A glutamate on an exposed helix gives this site its character. An aspartate follows about one turn further along, and several arginines lie nearby, so charge is dense on this face of the target, a bacterial STAS/SEC14 domain-containing protein. The binder is a nanobody. No affinity has been measured for any of these designs: structures and outcomes alike are computed predictions.

Target sequence: MTTVRVETEISFDKLLKAVEQLSQNDLEQLMNQVLALQARHKAPSLPKDESDLMLKISQGLPSETRKRLGKLVARRQEEKLTPEEHQELLRLTDLLEKSDAERMKHISELARIRGVSIEVLMEELGISQCAHA

Starting nanobody: EVQLVESGGGLVQAGGFLRLSCELRGSDVDKYAMAWFRQAPGKEREFVAGMNPYGGTTEFVKGRFTISRDNAKSTVYLQMSSLKPEDTAIYFCARGTRGWLGGLPDYYPYWGRGTQVTVSS

Here is the predicted structure of the unmutated complex.
């Protein structure tokens, strides 16, 4: 596929319409990037401890690592996993769980600082897909 | 080792009800993100419902499917109502991490083998 770069002005409404056309995977990637951008923009104006927590919360497992884990999970379900791939799956699963535990620690601390529940904070940050508690 | 066993699928008429079960072996159901996905032939797995360890739930099938859990039985349920032929799919249970990270299959390292749900018109 050939890509040509064109510089133009786009309205916010047109931007939203384009975002609606994204696949679920691309939409999740966009959401993560938006969260990181917000953290960078708000860091100078927040108390130091809150800005540090916001930056740490915006960090996650690298997307390439997540994609590799997903492929290994799919291969396990197809019963095609080699012994070497099984060991890699265990290691990447541990990395994912470790990464998520660190994010939840930072989320818990920020919730404490702001005096809100973890559920409320996760909704405010847009990192939960839960409709209600 | 974590294992997930789905059950409760079958053939049902449109408008009917089913309750799917997912027994979690080697793990507590209340400490991890739990989700149901479905996959129709030729399509990608899509998120159906999820429950995070902090009490939040998400249901993509507007008001027709409800996720719940029974901690004593280490089991997660999907209550399906008002079933339609387009709900026909293999339904999979998945366990994520201690947080609720999203609706993509990539966030879930542990999966069951799935249970078939077929809704006839």
């Amino acid at each position: 596929m050939t890509t040509v770069r064109v510089e133009t002005e786009i309205s916010f409404d047109k931007l939203l319409k384009a975002v609606e056309q994204l696949s679920q995977n691309d939409l999740e990637q966009l959401m993560n990037q938006v969260l990181a951008l917000q953290a960078r923009h708000k860091a100078p104006s927040l108390p130091k401890d809150e800005s540090d927590l916001m930056l740490k919360i915006s960090q996650g497992l690298p997307s390439e690592t997540r994609k590799r884990l997903g492929k290994l999970v799919a291969r396990r379900q197809e019963e095609k996993l080699t012994p070497e791939e099984h060991q890699e799956l265990l290691r990447l699963t541990d990395l994912l769980e470790k990464s998520d535990a660190e994010r939840m620690k930072h989320i818990s601390e920020l919730a404490r600082i702001r005096g809100v529940s973890i559920e409320v904070l996760m909704e405010e940050l847009g990192i939960s897909q839960c409709a209600h508690a | 080792e974590v294992q997930l066993v789905e059950s409760g699928g079958g053939l049902v008429q449109a408008g009917g009800f089913l309750r799917l079960s997912c027994e979690l072996r080697g793990s507590d159901v209340d400490k991890y993100a739990m989700a149901w996905f479905r996959q129709a032939p030729g399509k990608e797995r899509e998120f159906v419902a999820g429950m995070n360890p902090y009490g939040g739930t998400t249901e993509f099938v507007k008001g027709r499917f409800t996720i719940s859990r029974d901690n004593a039985k280490s089991t997660v349920y999907l209550q399906m109502s008002s079933l339609k032929p387009e709900d026909t799919a293999i339904y999979f249970c998945a366990r994520g991490t201690r947080g609720w990270l999203g609706g993509l299959p990539d966030y879930y390292p542990y999966w069951g083998r799935g249970t078939q749900v077929t809704v006839s018109s």

Numbering runs sequentially along each chain as shown. The glutamate is target Glu97 and the aspartate target Asp100; target Arg66, Arg76 and Arg103 supply positive charge. Nonpolar surface comes from target Met104, Ile107 and Met122, and a loop at target 126 to 129 borders the site. The starting nanobody had no confidently modelled pose, and it served as the first template.

### Tyr110 to Arg

This mutation lay late in CDR3, the longest binding loop of the nanobody. The modelled interface deteriorated, and Tyr110 was kept. Neither the template nor the variant had a dependable pose, so no contact could be compared and the result stayed unexplained.

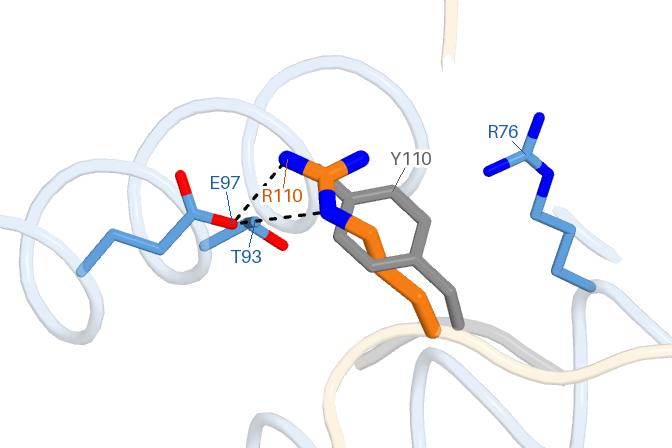
Close-up of binder Tyr110 to Arg, with the old side chain in gray, the new one in orange and target Arg76, Thr93 and Glu97 in blue. The close-ups each come from a single predicted structure, whose polar contacts are dashed; the discussion ignores those that don't recur across predictions.

### Thr57 to Ile

Here a CDR2 residue exchanged its hydroxyl for a larger, wholly nonpolar side chain. The variant was computed to be favorable relative to the template, and Ile57 was carried forward. Binder Ile57 made only slight contact with target Gln129. That is too little to account for the gain, and the template offered no reliable contacts for comparison.

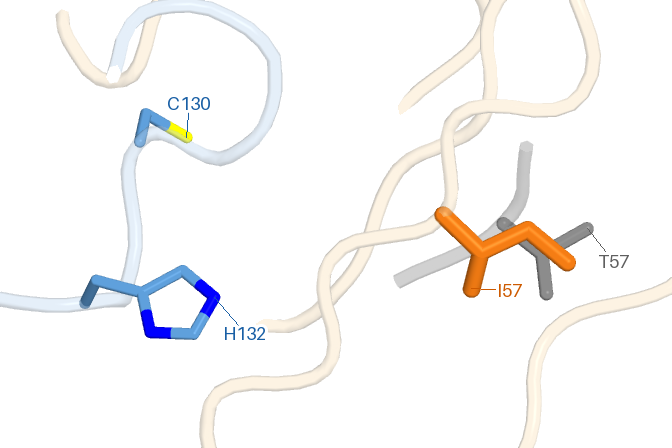
Close-up of binder Thr57 to Ile, with target Cys130 and His132 drawn.

### Gly56 to Tyr

Next to Ile57 in CDR2, a residue without a side chain received a large aromatic one. The modelled interface improved, and Tyr56 joined the template. Gly56 had only grazed target Glu119, whereas Tyr56 packed against target Met122 and Glu123. The backbone hydrogen bonds from binder Arg98 and Gly99 to target Asp100 were lost, yet the prediction still rose. The added aromatic surface probably helped.

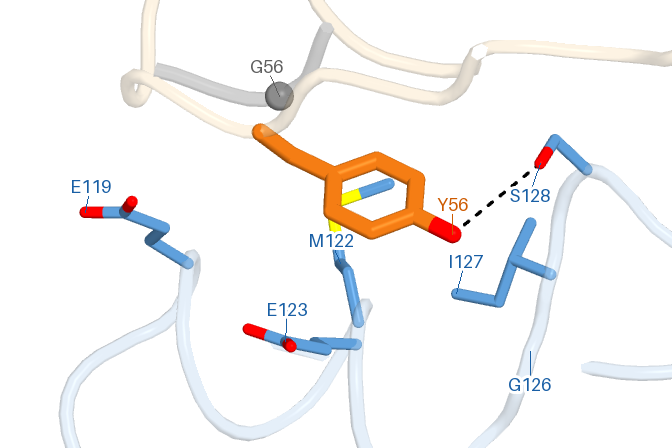
Close-up of binder Gly56 to Tyr, with target Glu119, Met122, Glu123, Gly126, Ile127 and Ser128 drawn.

### Gly99 to Asp

In CDR3, this mutation introduced a negative charge where there had been no side chain. It was computed to be strongly unfavorable, and the template kept Gly99. That glycine had lightly touched target Met104 and Met122; the variant had no confident pose. A charged group was perhaps poorly suited to these nonpolar neighbors.

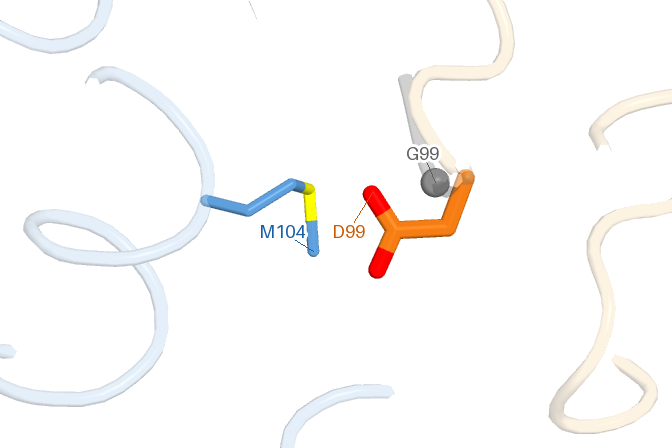
Close-up of binder Gly99 to Asp, the variant laid onto the earlier design's pose, with target Met104 drawn.

### Pro109 to Arg

Near the end of CDR3, a compact proline gave way to a long, positively charged residue. The modelled interface deteriorated severely, so Pro109 remained. In the template, the backbone of Pro109 hydrogen-bonded to target Arg76, and its ring packed against target Thr93 and Leu96. None of this could be read reliably in the variant. Placing a positive charge close to target Arg76 may have been part of the problem.

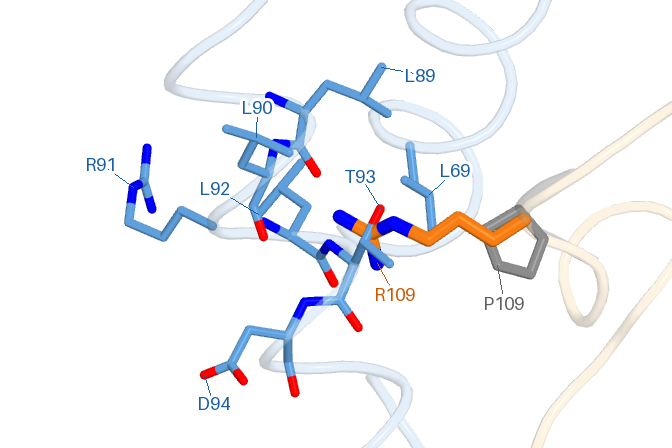
Close-up of binder Pro109 to Arg, the variant laid onto the earlier design's pose, with target residues 89 to 94 and Leu69 drawn.

### Trp100 to Thr

The mutation replaced the large aromatic residue at the middle of CDR3 with a small polar one. Computed to be unfavorable, it was not carried forward. Trp100 had packed against target Asp100, Arg103, Ile107 and Ile127; Thr100 only brushed target Asp100. Binder Leu101 gained packing on target Met122 and Ile127, but the salt bridge from binder Asp106 to target Arg66 disappeared. Threonine was probably too small to cover the surface that tryptophan had filled.

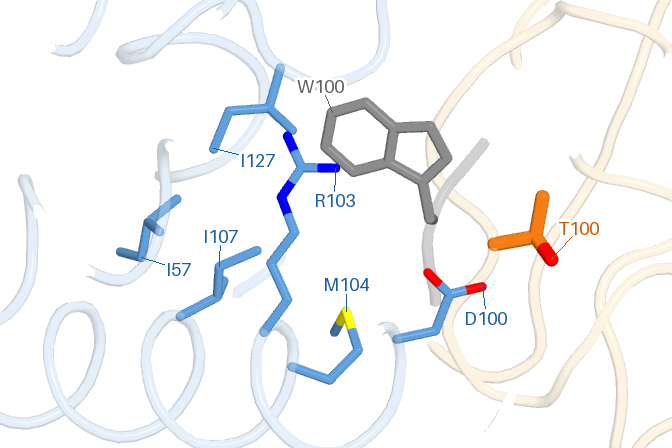
Close-up of binder Trp100 to Thr, with target Ile57, Asp100, Arg103, Met104, Ile107 and Ile127 drawn.

### Asp106 to Asn with Tyr107 to Asp

Two neighboring CDR3 residues changed together, which removed a negative charge at 106 and added one at 107. The modelled interface improved greatly, and both mutations entered the template. Previously, Asp106 had formed a salt bridge with target Arg66, and Tyr107 had packed on the same arginine. Now Asp107 held the salt bridge, while Asn106 lightly touched target Arg66, Lys67, Leu69 and Gly70.

Elsewhere, binder Tyr56 gained packing on target Glu119 and Ile127, and binder Trp100 on target Met104. An acid opposite target Arg66 makes sense by charge, but both versions had one. The gain may therefore owe more to the wider contacts, and it cannot be assigned to either mutation alone.

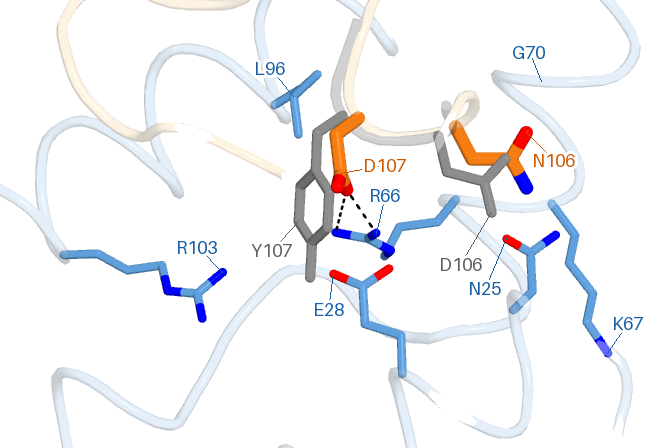
Close-up of binder Asp106 to Asn and Tyr107 to Asp, with target Asn25, Glu28, Arg66, Lys67, Gly70, Leu96 and Arg103 drawn.

### Arg98 to Lys

One basic CDR3 residue replaced another. The modelled interface was essentially unchanged, and the template retained Arg98. Either side chain only skimmed target Glu97, and both carry a positive charge, which plausibly explains the tie. Small packing gains, by binder Leu104 on target Asn25 and by binder Asn106 on target Arg66, brought no clear benefit.

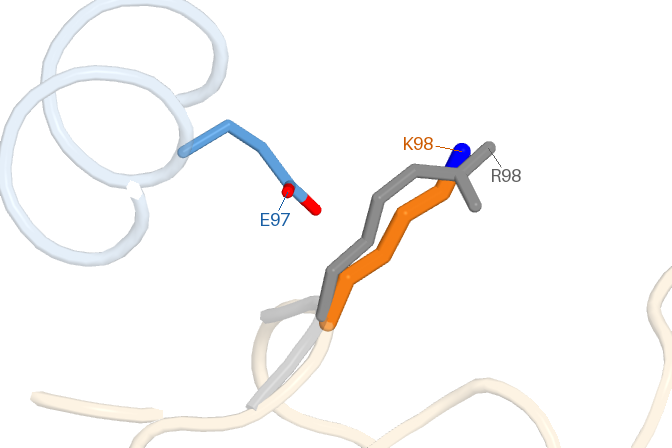
Close-up of binder Arg98 to Lys, with target Glu97 drawn.

### Ala33 to Ser

This CDR1 mutation added a single hydroxyl. The prediction was level with the template, which kept Ala33. Neither residue had a steady contact with the target, consistent with the lack of effect.

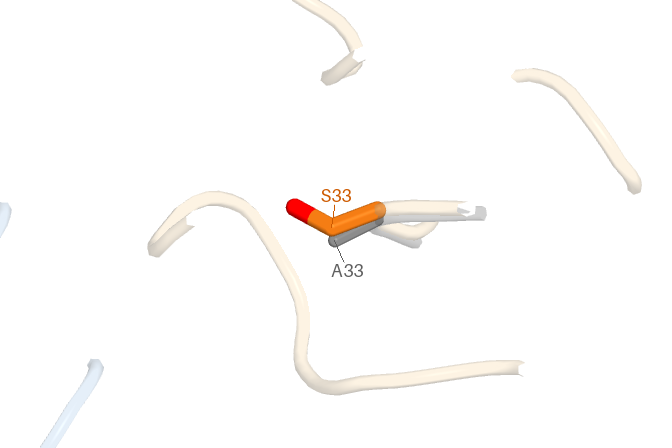
Close-up of binder Ala33 to Ser, where no target residue is close enough to be drawn.

### Arg95 to Ile

At the start of CDR3, a positively charged side chain became a nonpolar one. The variant was computed to be strongly unfavorable, and Arg95 stayed. Arg95 had formed a salt bridge with target Glu97. Isoleucine cannot replace that charge pairing, a likely contributor to the loss of a confident pose.

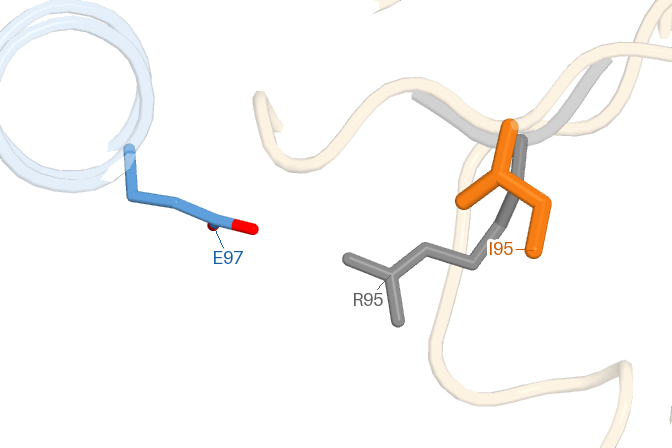
Close-up of binder Arg95 to Ile, the variant laid onto the earlier design's pose, with target Glu97 drawn.

### Leu104 to Gln with Tyr108 to Leu

Two CDR3 mutations were made together: one turned a nonpolar residue polar, the other removed an aromatic ring. The modelled interface deteriorated sharply, and neither was kept. Leu104 had packed on target His132, and Tyr108 had lightly touched target Val73; the variant gave no dependable pose. Lost nonpolar and aromatic surface may have contributed, but the two effects cannot be separated.

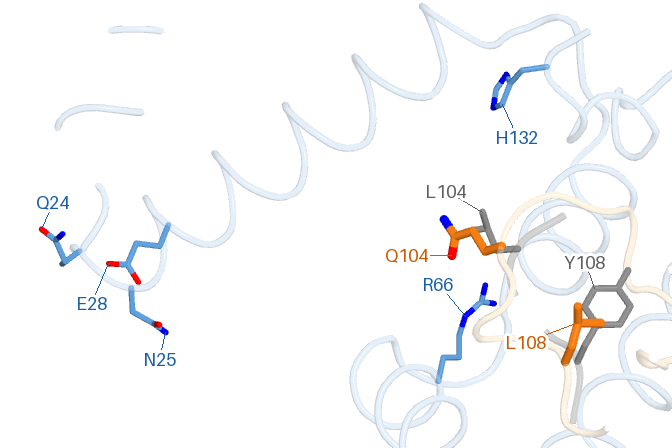
Close-up of binder Leu104 to Gln and Tyr108 to Leu, with target Gln24, Asn25, Glu28, Arg66 and His132 drawn.

### Thr97 to His

A small CDR3 residue was exchanged for a bulkier one with a ring. This was computed to be highly unfavorable, and Thr97 was retained. Thr97 had packed against target Leu96, Glu97 and Asp100 and hydrogen-bonded to Asp100. With histidine no confident pose remained, possibly because the larger side chain did not fit in so closely packed a place.

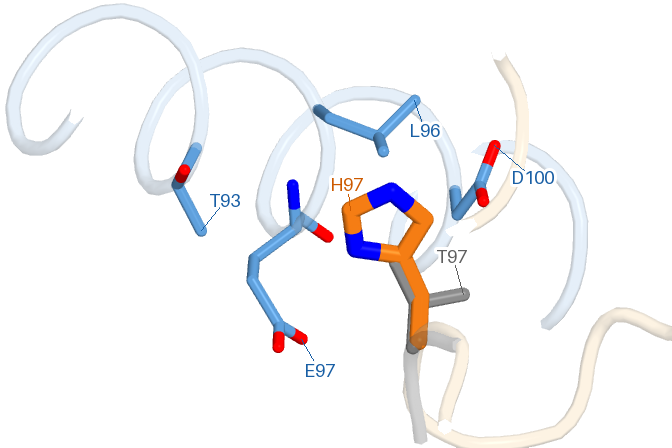
Close-up of binder Thr97 to His, the variant laid onto the earlier design's pose, with target Thr93, Leu96, Glu97 and Asp100 drawn.

### Glu59 to Tyr

In CDR2, an acidic residue became aromatic. The modelled interface held steady, and the template kept Glu59. Neither side chain had a steady target contact, which fits the result. Nearby, binder Phe60 exchanged packing on target Gln129 for packing on target Ala131.

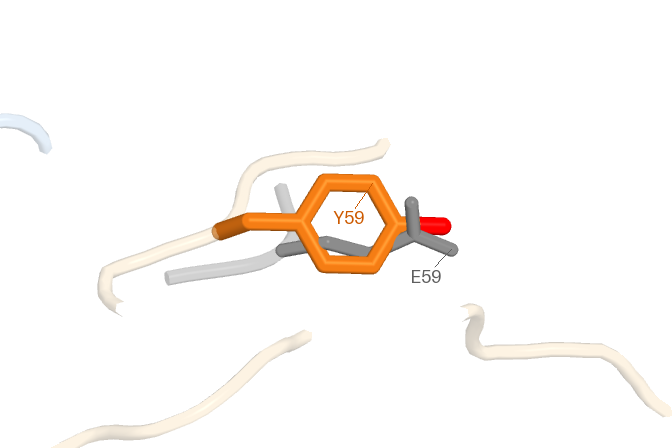
Close-up of binder Glu59 to Tyr, where no target residue is close enough to be drawn.

### Tyr56 to Phe with Thr97 to Ala

Each of these mutations, one in CDR2 and one in CDR3, removed a hydroxyl. Together they made the modelled interface far worse, and the template was left as it was. Phe56 still packed on target Glu119 and Met122, but lost packing on target Glu123 and Ile127 and hydrogen bonds to target Gln129 and the backbone of target Ile127. Ala97 lost its hydrogen bond to target Asp100 and its packing on target Leu96.

Binder Trp100 also lost packing on target Ile57, Asp100 and Met104. New backbone hydrogen bonds from binder Arg98, Gly99 and Trp100 to target Asp100 did not compensate. The missing hydroxyls probably mattered, though the share of each is unknown.

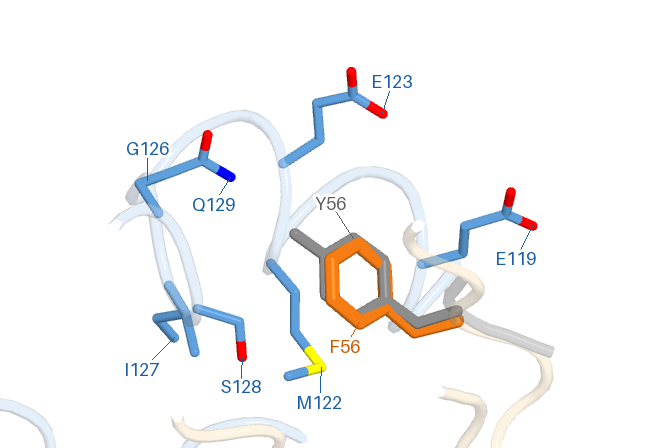
Close-up of binder Tyr56 to Phe from the Tyr56 to Phe and Thr97 to Ala variant, with target Glu119, Met122, Glu123, Gly126, Ile127, Ser128 and Gln129 drawn.

### Asn106 to Thr

This CDR3 mutation swapped one small polar residue for another. The prediction did not move appreciably, and Asn106 was kept. Thr106 hydrogen-bonded to and packed on target Arg66, where Asn106 had made only light contacts. Why these additions brought no gain is not clear from the contacts.

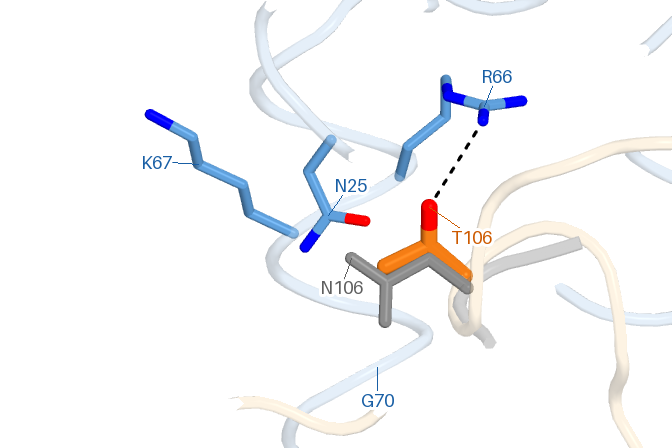
Close-up of binder Asn106 to Thr, with target Asn25, Arg66, Lys67 and Gly70 drawn.

### The best design

The overall best was the template carrying Gly56 to Tyr, Thr57 to Ile, Asp106 to Asn and Tyr107 to Asp. Its modelled interface was far better than that of the starting nanobody, and its pose was confident.

Best nanobody: EVQLVESGGGLVQAGGFLRLSCELRGSDVDKYAMAWFRQAPGKEREFVAGMNPYGYITEFVKGRFTISRDNAKSTVYLQMSSLKPEDTAIYFCARGTRGWLGGLPNDYPYWGRGTQVTVSS

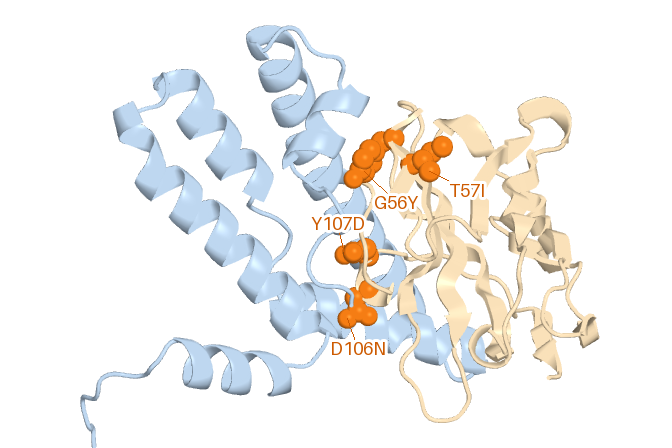
The whole complex, with the target in pale blue, the binder in pale orange and the side chains that differ from the start as orange spheres.

### What this target wants from a binder

The predictions favored a CDR3 that answers the target's charges in kind. Binder position 95 called for a basic residue facing target Glu97, and position 107 carried an acid facing target Arg66, although that acid was tested only together with Asn106. Position 97 favored a small residue able to hydrogen-bond to target Asp100: histidine failed there, while alanine was tried only alongside Phe56.

Position 100 needed a broad aromatic side chain over the target's mixed nonpolar and charged surface. At position 56, tyrosine was favored over glycine, and its hydroxyl probably helped, subject to the same paired-variant doubt. Isoleucine was favored at 57 for reasons the contacts did not reveal.

The predictions advised against an acid at position 99 and against arginine at 109 or 110. They also favored leaving Leu104 and Tyr108 together, since only their joint replacement was tried. Positions 33, 59, 98 and 106 tolerated the single changes tested, so they offer freedom but little expected gain.